A histidine in a loop beside a helical surface marks the site that this 78-residue minibinder addresses on diphthamide biosynthesis protein 4 from Ogataea. All structures and binding effects described here are computed, and only experiments could confirm them.

Target sequence: MESHYTVLGVDTTASVAQIKEAYRRKLLSSHPDKTGTQTHGNEIARITDAYRVLVDPIKRQEYDATRQEELSKLGVATGDGLETYSLDDFEIIDTEHELRWTKSCPRCAYPGGFELNEADLDKGTVLDNGQYELIIQCCSCSLWLVVKYAEEADC

Starting binder sequence: SPGSPEGRRERLRRRLRRLRRERRLRRRLMDEIMEVLGAILELVMNGAMSRQQLEQALDMIDAMFDEAEAEIEAVAQQ

The two are predicted to dock like this:
Amino acid sequence: MESHYTVLGVDTTASVAQIKEAYRRKLLSSHPDKTGTQTHGNEIARITDAYRVLVDPIKRQEYDATRQEELSKLGVATGDGLETYSLDDFEIIDTEHELRWTKSCPRCAYPGGFELNEADLDKGTVLDNGQYELIIQCCSCSLWLVVKYAEEADC
Amino acid sequence: SPGSPEGRRERLRRRLRRLRRERRLRRRLMDEIMEVLGAILELVMNGAMSRQQLEQALDMIDAMFDEAEAEIEAVAQQ
């Protein structure tokens, strides 16, 4: 099945600006004045359907998640709903004044798509086992993840 | 207190309510833009819009996207 990315001729990592430019280019090339027929209605519908999905970050996220699920069915299936990470999976940035944790987004690859500081970790939900769970969102593509962590016990 | 389990829950709930407002607004604005685009495409398919007029209409669509992002950002700062 041809992906919306292939339909617009863009990489799966394309920015919204690149998606807009690709659509503009393909739509203008499909204009009846240029081609001289009405048979291009199918092409216009095809590129517009792809555009409608990819230009909207929320629809794009849903589309990408569905494609990832289909690819996972061809390989090893992953677990339930949101992916869960340990805070230990994050890179620590230790400055004189604060600790920060960063992780690139596993979906869009945006560097530092997830970034936490100490105040953010205070927002976590306490689980029955004493661990904390925090639901966080990629700043670029809006992907949701679960982060688990614990306060260190001194005894 | 802010660090208590209940304080943390309330801050999370406020963030989620804000996020939901932003997503609903984005959905509404995107739907409006796509309705305008649909009308433009109908004119193209009916032969009522030249290629140059389509270029100008697409510039208007891009401006609508810019205004929508500005409106969403304004809500996010409330």
């Amino acid at each position: 099945m041809e992906s919306h990315y292939t339909v617009l001729g863009v990489d799966t990592t394309a920015s919204v600006a690149q998606i807009k430019e690709a659509y503009r280019r393909k739509l203008l090339s499909s204009h009846p004045d240029k081609t001289g027929t009405q048979t291009h209605g199918n092409e216009i519908a095809r590129i517009t359907d792809a555009y409608r999905v990819l230009v909207d970050p929320i629809k794009r996220q849903e589309y990408d998640a569905t494609r990832q699920e289909e690819l996972s069915k061809l390989g090893v299936a992953t677990g339930d709903g949101l992916e869960t990470y340990s805070l230990d999976d994050f890179e620590i940035i230790d400055t004189e004044h604060e600790l920060r944790w960063t992780k690139s987004c596993p979906r869009c690859a945006y560097p530092g798509g997830f970034e936490l500081n100490e105040a953010d970790l205070d927002k976590g939900t306490v689980l029955d086992n004493g661990q904390y769970e925090l639901i966080i969102q990629c700043c670029s593509c809006s992907l949701w993840l679960v982060v688990k962590y614990a306060e260190e016990a001194d005894c | 207190s802010p660090g208590s389990p209940e304080g943390r829950r309330e801050r999370l709930r406020r963030r989620l309510r804000r996020l939901r407002r932003e997503r609903r607004l984005r959905r509404r604005l995107m739907d409006e833009i796509m309705e305008v685009l649909g009308a433009i495409l109908e004119l193209v398919m009916n032969g009522a819009m030249s290629r140059q007029q389509l270029e100008q209409a697409l510039d208007m669509i891009d401006a609508m996207f810019d205004e929508a992002e500005a409106e969403i950002e304004a809500v996010a700062q409330q």

The histidine is target H31, which hydrogen-bonds to the binder's backbone where its two helices turn. From the first helix, binder L37 lies against target Y23 and Y51, and binder L41 against target L27, I44 and T48. From the second, binder L54 and L58 cover target L27 and L28. Every mutation below is made in the binder, starting from the best design so far.

## Variant 1: L58->W

With L58->W introduced, the predicted affinity of the binder for the target falls. The leucine, in the second helix, rests against target R24, L27 and L28. Tryptophan keeps R24 but trades both leucines for target K20, Y23 and Y51, and the binder repositions. A new salt bridge from binder D62 to target K20 apparently cannot make up for the lost aliphatic fit, and L58 is retained.

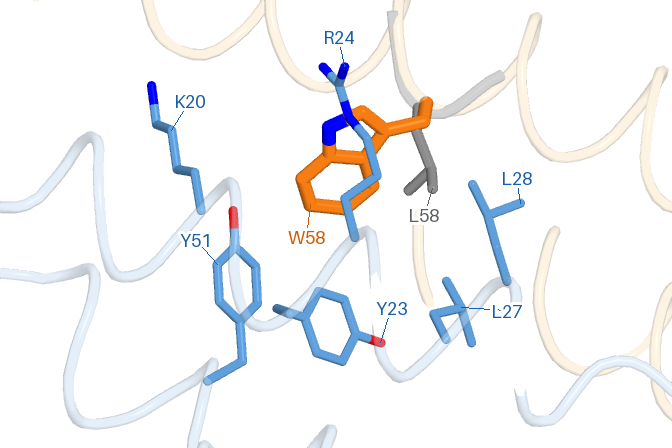
Binder L58->W among target K20, Y23, R24, L27, L28 and Y51, with the old side chain gray, the new one orange and target residues blue. Here and below, any dashes link polar atoms that lie close in one sampled model; some don't hold up in repeat predictions, and the text doesn't count them.

## Variant 2: L19->K

The L19->K variant is predicted to bind the target better, and becomes the best design so far. Neither side chain at this first-helix position holds a persistent contact with the target. The binder settles differently, losing the backbone hydrogen bond from its S50 to target H31. Lysine may suit an exposed position better than leucine, but the contacts do not explain the gain.

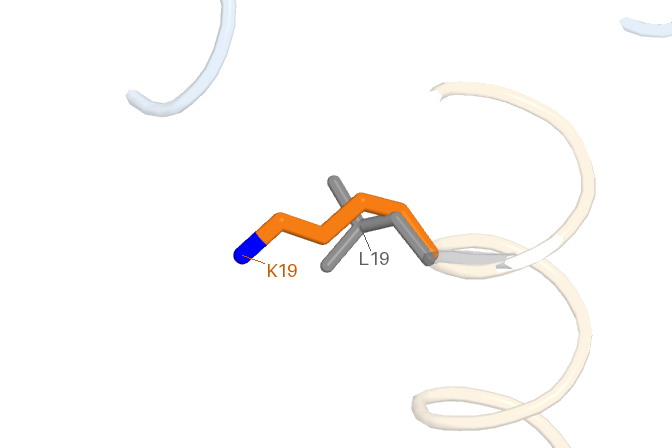
Binder L19->K, with the old binder superposed on the new pose and no target residue near enough to draw.

## Variant 3: R20->Q

If the binder undergoes R20->Q, its complex with the target is expected to form about as readily. This first-helix arginine makes a salt bridge with target D94, a hydrogen bond to the backbone of T95 and a contact with L99. Glutamine keeps none of them and the binder moves, which suggests that these interactions are dispensable. The mutation is not carried forward.

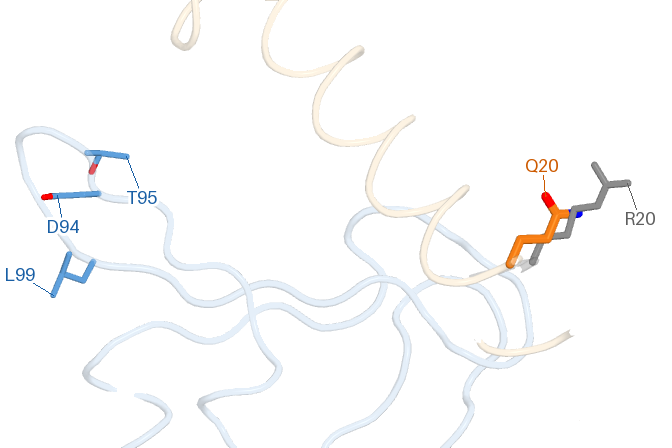
Binder R20->Q near target D94, T95 and L99.

## Variant 4: R13->Y

R13->Y, placed in the best design so far, leaves predicted binding about where it was. Tyrosine gives up the salt bridge from the first helix to target D122 and finds no lasting partner. The ion pair may be worth little because water competes for both charges. R13 stays.

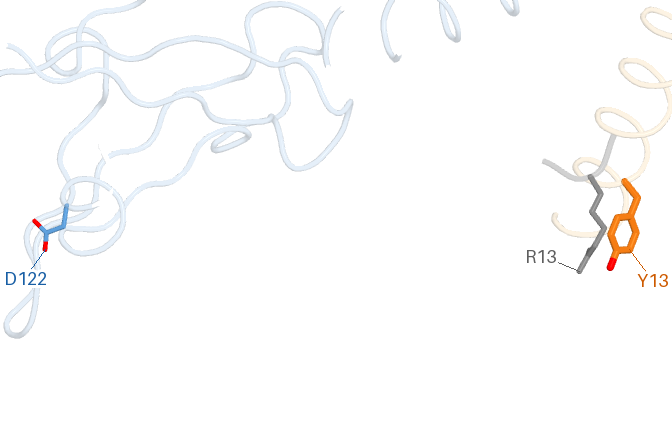
Binder R13->Y beside target D122.

## Variant 5: R23->L

With R23->L introduced, the computed affinity holds steady. The arginine, on the first helix, touches target I58 and I92 and pairs with target E62, whereas leucine keeps only I58. A nonpolar contact with that isoleucine appears to be enough here, but it offers no advantage and the mutation is set aside.

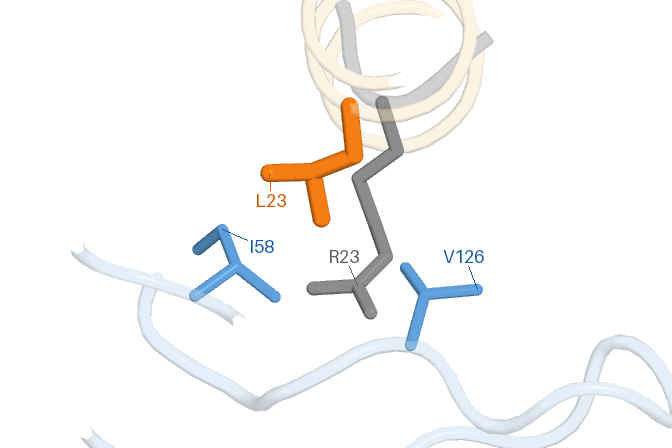
Binder R23->L near target I58 and V126, with the old binder superposed on the new pose.

## Variant 6: R15->M

The R15->M variant probably binds about equally well, by prediction. Arginine reaches from the first helix to the target's C-terminal tail, hydrogen-bonding to the backbone of A150 and lying along E151. Methionine loses the hydrogen bond and leans on target E152 instead, so this position seems not to depend on a particular grip. R15 is kept.

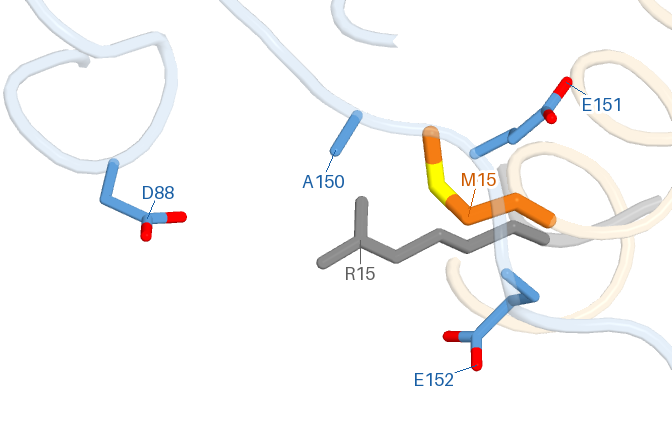
Binder R15->M with target D88, A150, E151 and E152.

## Variant 7: M45->L

If the binder undergoes M45->L, the modelled complex forms about as readily. Both side chains only graze target G41 and I44 from the end of the first helix, so one peripheral hydrophobic group replaces another. Binder D62 gains a salt bridge to target R24 without evident benefit, and M45 remains.

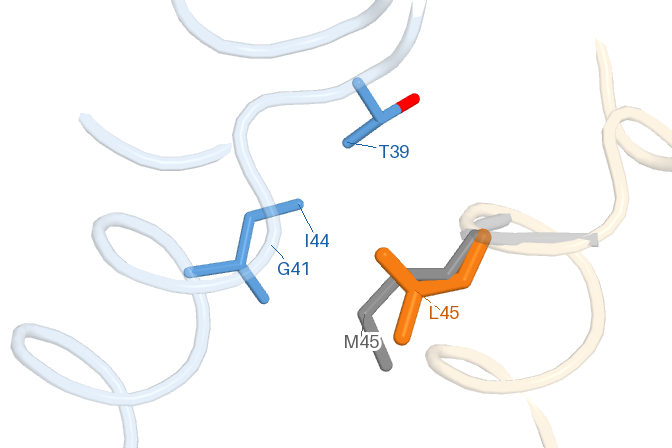
Binder M45->L near target T39, G41 and I44, with the old binder superposed on the new pose.

## Variant 8: R26->W

R26->W shifts predicted binding favorably, and joins K19 in the best design so far. Like the arginine, tryptophan extends from the first helix to target P57 and I58, but it adds a hydrogen bond to target D56. An indole plausibly suits this spot because it offers a broad face to the nonpolar pair and an NH donor to the aspartate.

The binder also reseats itself. Its R8 forms a salt bridge with target D94 and its L12 meets target W101, while binder M34 and F65 leave target Y51 and binder L58 leaves target L28. The gain may therefore owe something to the rearrangement as well as to the ring.

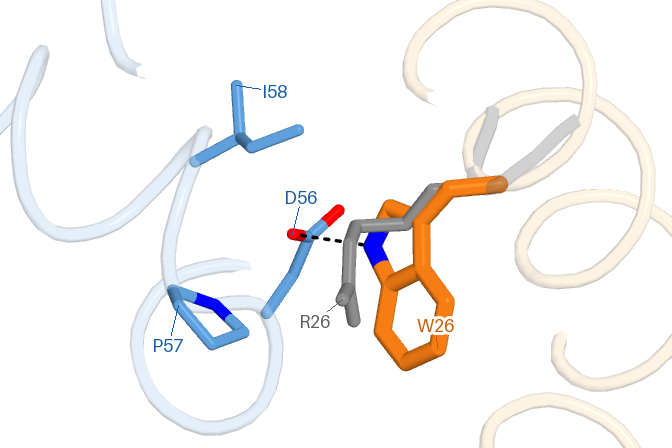
Binder R26->W at target D56, P57 and I58, with the old binder superposed on the new pose.

## Variant 9: F65->L

With F65->L introduced, the predicted affinity is essentially unchanged. In the second helix, phenylalanine spans target K20 and V55, while the smaller leucine reaches only K20. Salt bridges appear between binder R17 and target E152 and between binder D66 and target K20, and may offset the lost contact. F65 is retained.

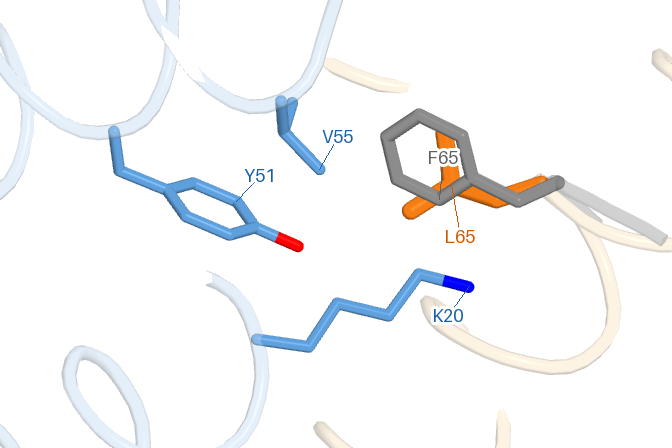
Binder F65->L with target K20, Y51 and V55.

## Variant 10: I72->V

The I72->V variant is expected to bind about equally well. This position lies late in the second helix, where neither residue engages the target consistently, so removing a methylene group has little to act on. The mutation is not adopted.

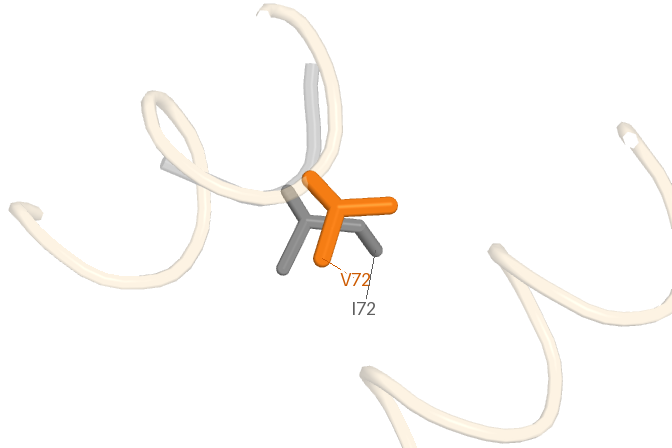
Binder I72->V, with no target residue near enough to draw.

## Variant 11: L58->W

If the binder, now carrying K19 and W26, undergoes L58->W, its complex is predicted to form far less readily. Leucine here touches target R24 and L27, and tryptophan again abandons L27 to lie against target K20, Y23, R24 and Y51. Binder D59 and D62 both lose their salt bridges to target R24, although D62 pairs with target K20 and binder F65 regains target Y51.

The ring seems too bulky for the leucine's place in either background, and the disturbance around target R24 may explain the heavier penalty in this one. L58 stays.

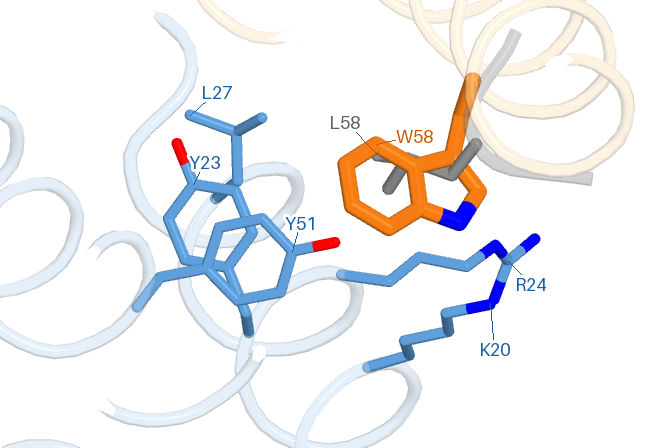
Binder L58->W among target K20, Y23, R24, L27 and Y51.

## Variant 12: R21->E

R21->E leaves computed binding about where it was. Neither residue at this first-helix position has a regular partner on the target, which is probably why a charge reversal is tolerated. Binder R17 loses touch with target E151 at no apparent cost, and R21 is kept.

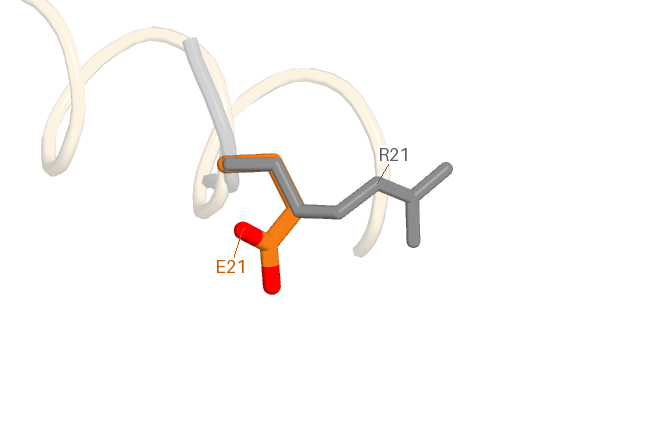
Binder R21->E, with no target residue within drawing range.

## Variant 13: E71->A

With E71->A introduced, the modelled affinity stays level. Glutamate and alanine both sit clear of the target near the end of the second helix. Alanine generally favors helix formation, but no benefit shows here, and the design keeps E71.

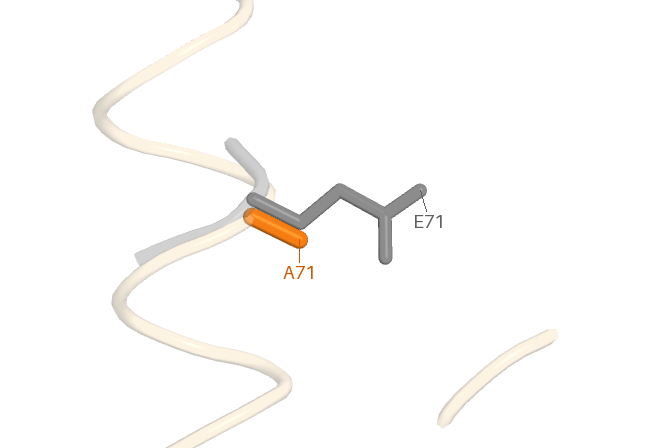
Binder E71->A, with no target residue close enough to show.

## Variant 14: L58->I

The L58->I variant is predicted to bind about as well as the best design so far. Isoleucine preserves the contacts with target R24 and L27 and also reaches L28, while binder V44 comes against target H31. Together with the tryptophan results, this suggests that the position needs a leucine-sized aliphatic group but tolerates different branching. With nothing gained, L58 remains.

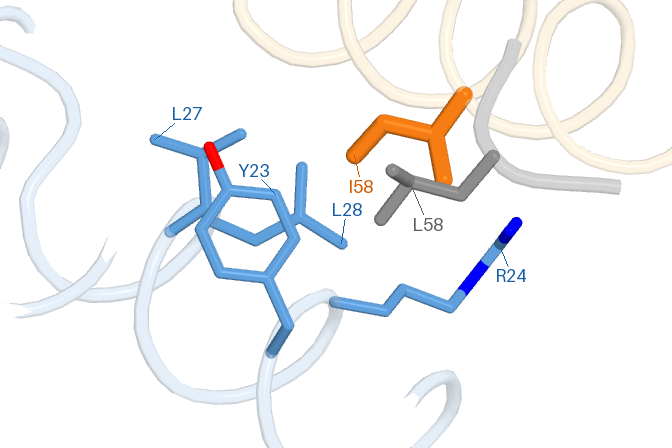
Binder L58->I among target Y23, R24, L27 and L28.

## Variant 15: L16->N

If the binder undergoes L16->N, its complex is expected to form about as readily. This first-helix leucine lies against target Y149, and its backbone hydrogen-bonds to target Y132. Asparagine merely brushes target L99. The binder moves, taking its R13 away from target E151 and A153 and its R15 away from target E118. Such tolerance suggests that the early part of the helix is loosely anchored, and the mutation is dropped.

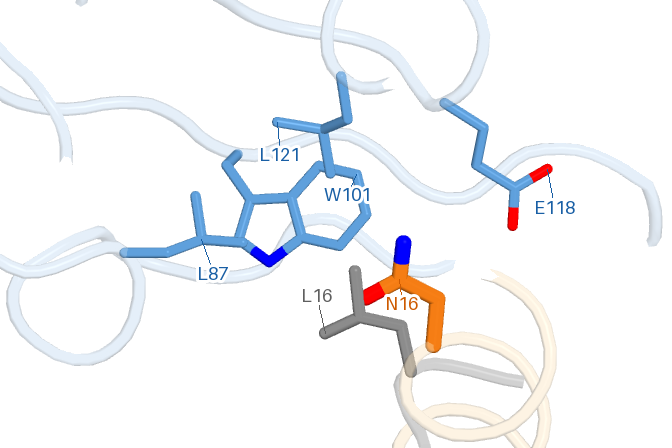
Binder L16->N near target L87, W101, E118 and L121, with the old binder superposed on the new pose.

## Variant 16: V44->I

V44->I makes no clear difference to predicted binding. Valine, late in the first helix, touches target P32, and the longer isoleucine adds target L27. There is evidently room for the extra carbon, though it may bury too little surface to matter. V44 is retained.

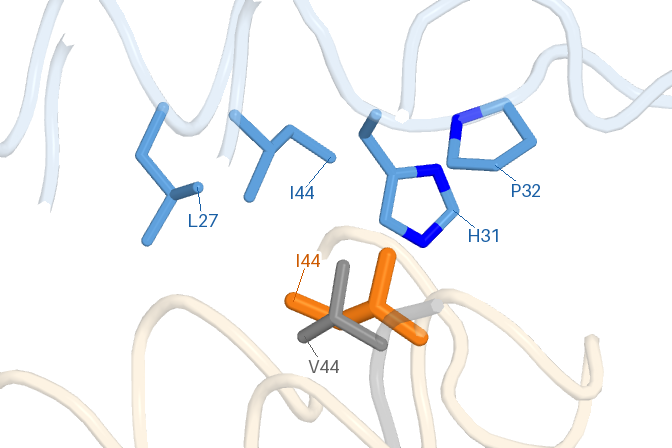
Binder V44->I with target L27, H31, P32 and I44.

## Variant 17: S50->D

With S50->D introduced, the computed affinity holds steady. Serine and aspartate each make only glancing contact with target H31 from the loop between the helices. Both are common at the start of a helix, and the added charge finds no salt-bridge partner on the target. S50 stays.

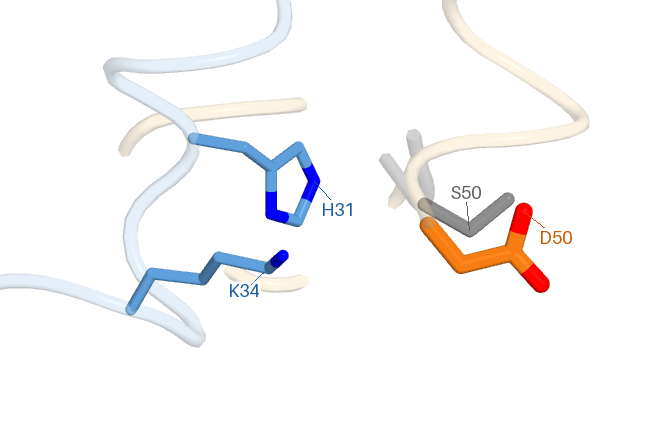
Binder S50->D near target H31 and K34.

## Variant 18: E55->S

The E55->S variant is modelled as binding about equally well. Both second-helix residues touch target L28 and hydrogen-bond through the backbone to target R24. Serine adds a further hydrogen bond to R24, and binder V44 meets target H31. The glutamate's charge thus seems unnecessary, but the new contacts bring no clear gain and E55 is kept.

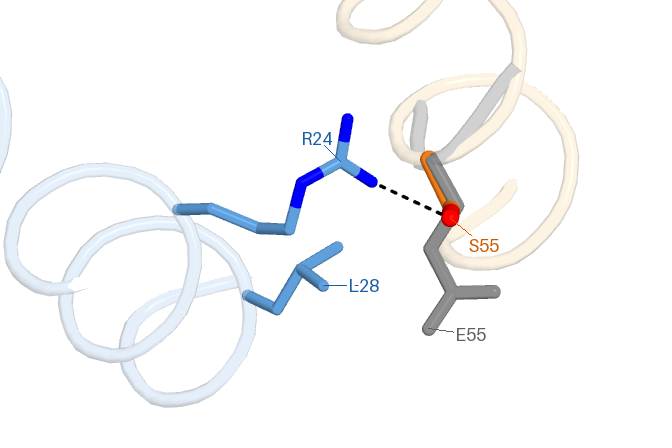
Binder E55->S at target R24 and L28, with the old binder superposed on the new pose.

## Variant 19: I61->V

If the binder undergoes I61->V, its complex is predicted to form about as readily. Isoleucine just reaches target Y51 from the second helix, and the shorter valine falls out of regular contact. So marginal a contact probably contributes little, and the mutation is not carried forward.

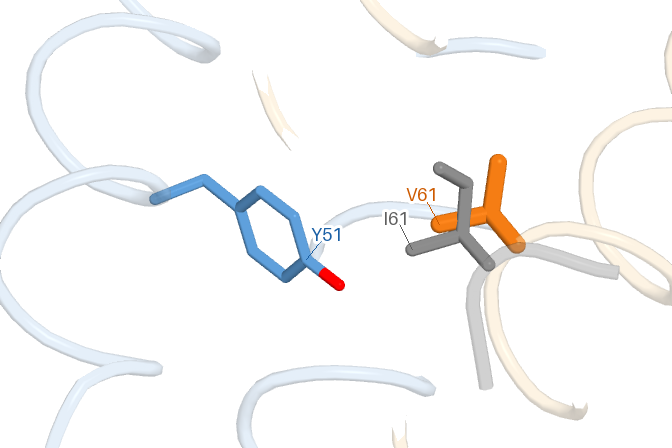
Binder I61->V beside target Y51.

## Final design and requirements of the site

The best design overall carries L19->K + R26->W. It is predicted to bind far better than the starting binder, with a confidently modelled interface.

Final binder sequence: SPGSPEGRRERLRRRLRRKRRERRLWRRLMDEIMEVLGAILELVMNGAMSRQQLEQALDMIDAMFDEAEAEIEAVAQQ

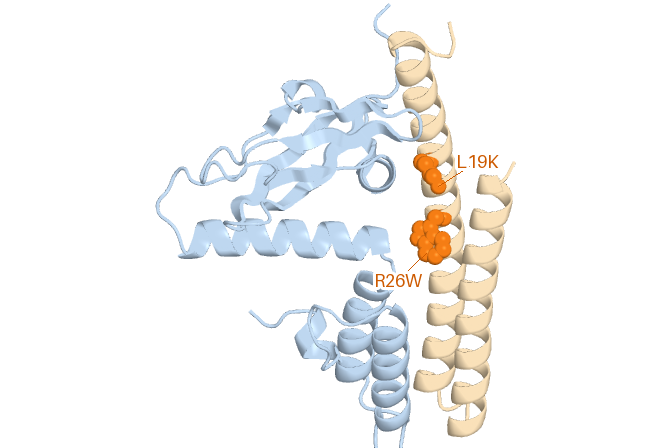
The final complex, with the target pale blue, the binder pale orange and the side chains that differ from the start as orange spheres.

The predictions favor aliphatic side chains over the target's helical surface. Binder L37, L41, L54 and L58 cover target Y23, L27, L28, I44, T48 and Y51, while the backbones of binder M49 and R51 hold target H31. Of these, only position 58 is varied, so the importance of the others is inferred from the structure. Leucine or isoleucine serves at 58, close to the salt bridges from binder D59 and D62 to target R24.

Tryptophan is favored at binder position 26, where it covers target P57 and I58 and hydrogen-bonds to D56. Lysine is favored over leucine at 19. It touches target D122 in the final model, although that contact is absent when the mutation first improves the prediction.

The arginines early in the first helix face acidic target residues, including D88, D94, E118, D122 and E151, yet those replaced singly are not essential in the backgrounds tested. Modest changes at binder positions 44, 45, 50, 55, 61 and 65 are likewise neutral in the models. What the predictions argue against is tryptophan at 58, and probably similar bulk there, which gains new neighbors at the cost of the fit against target L27.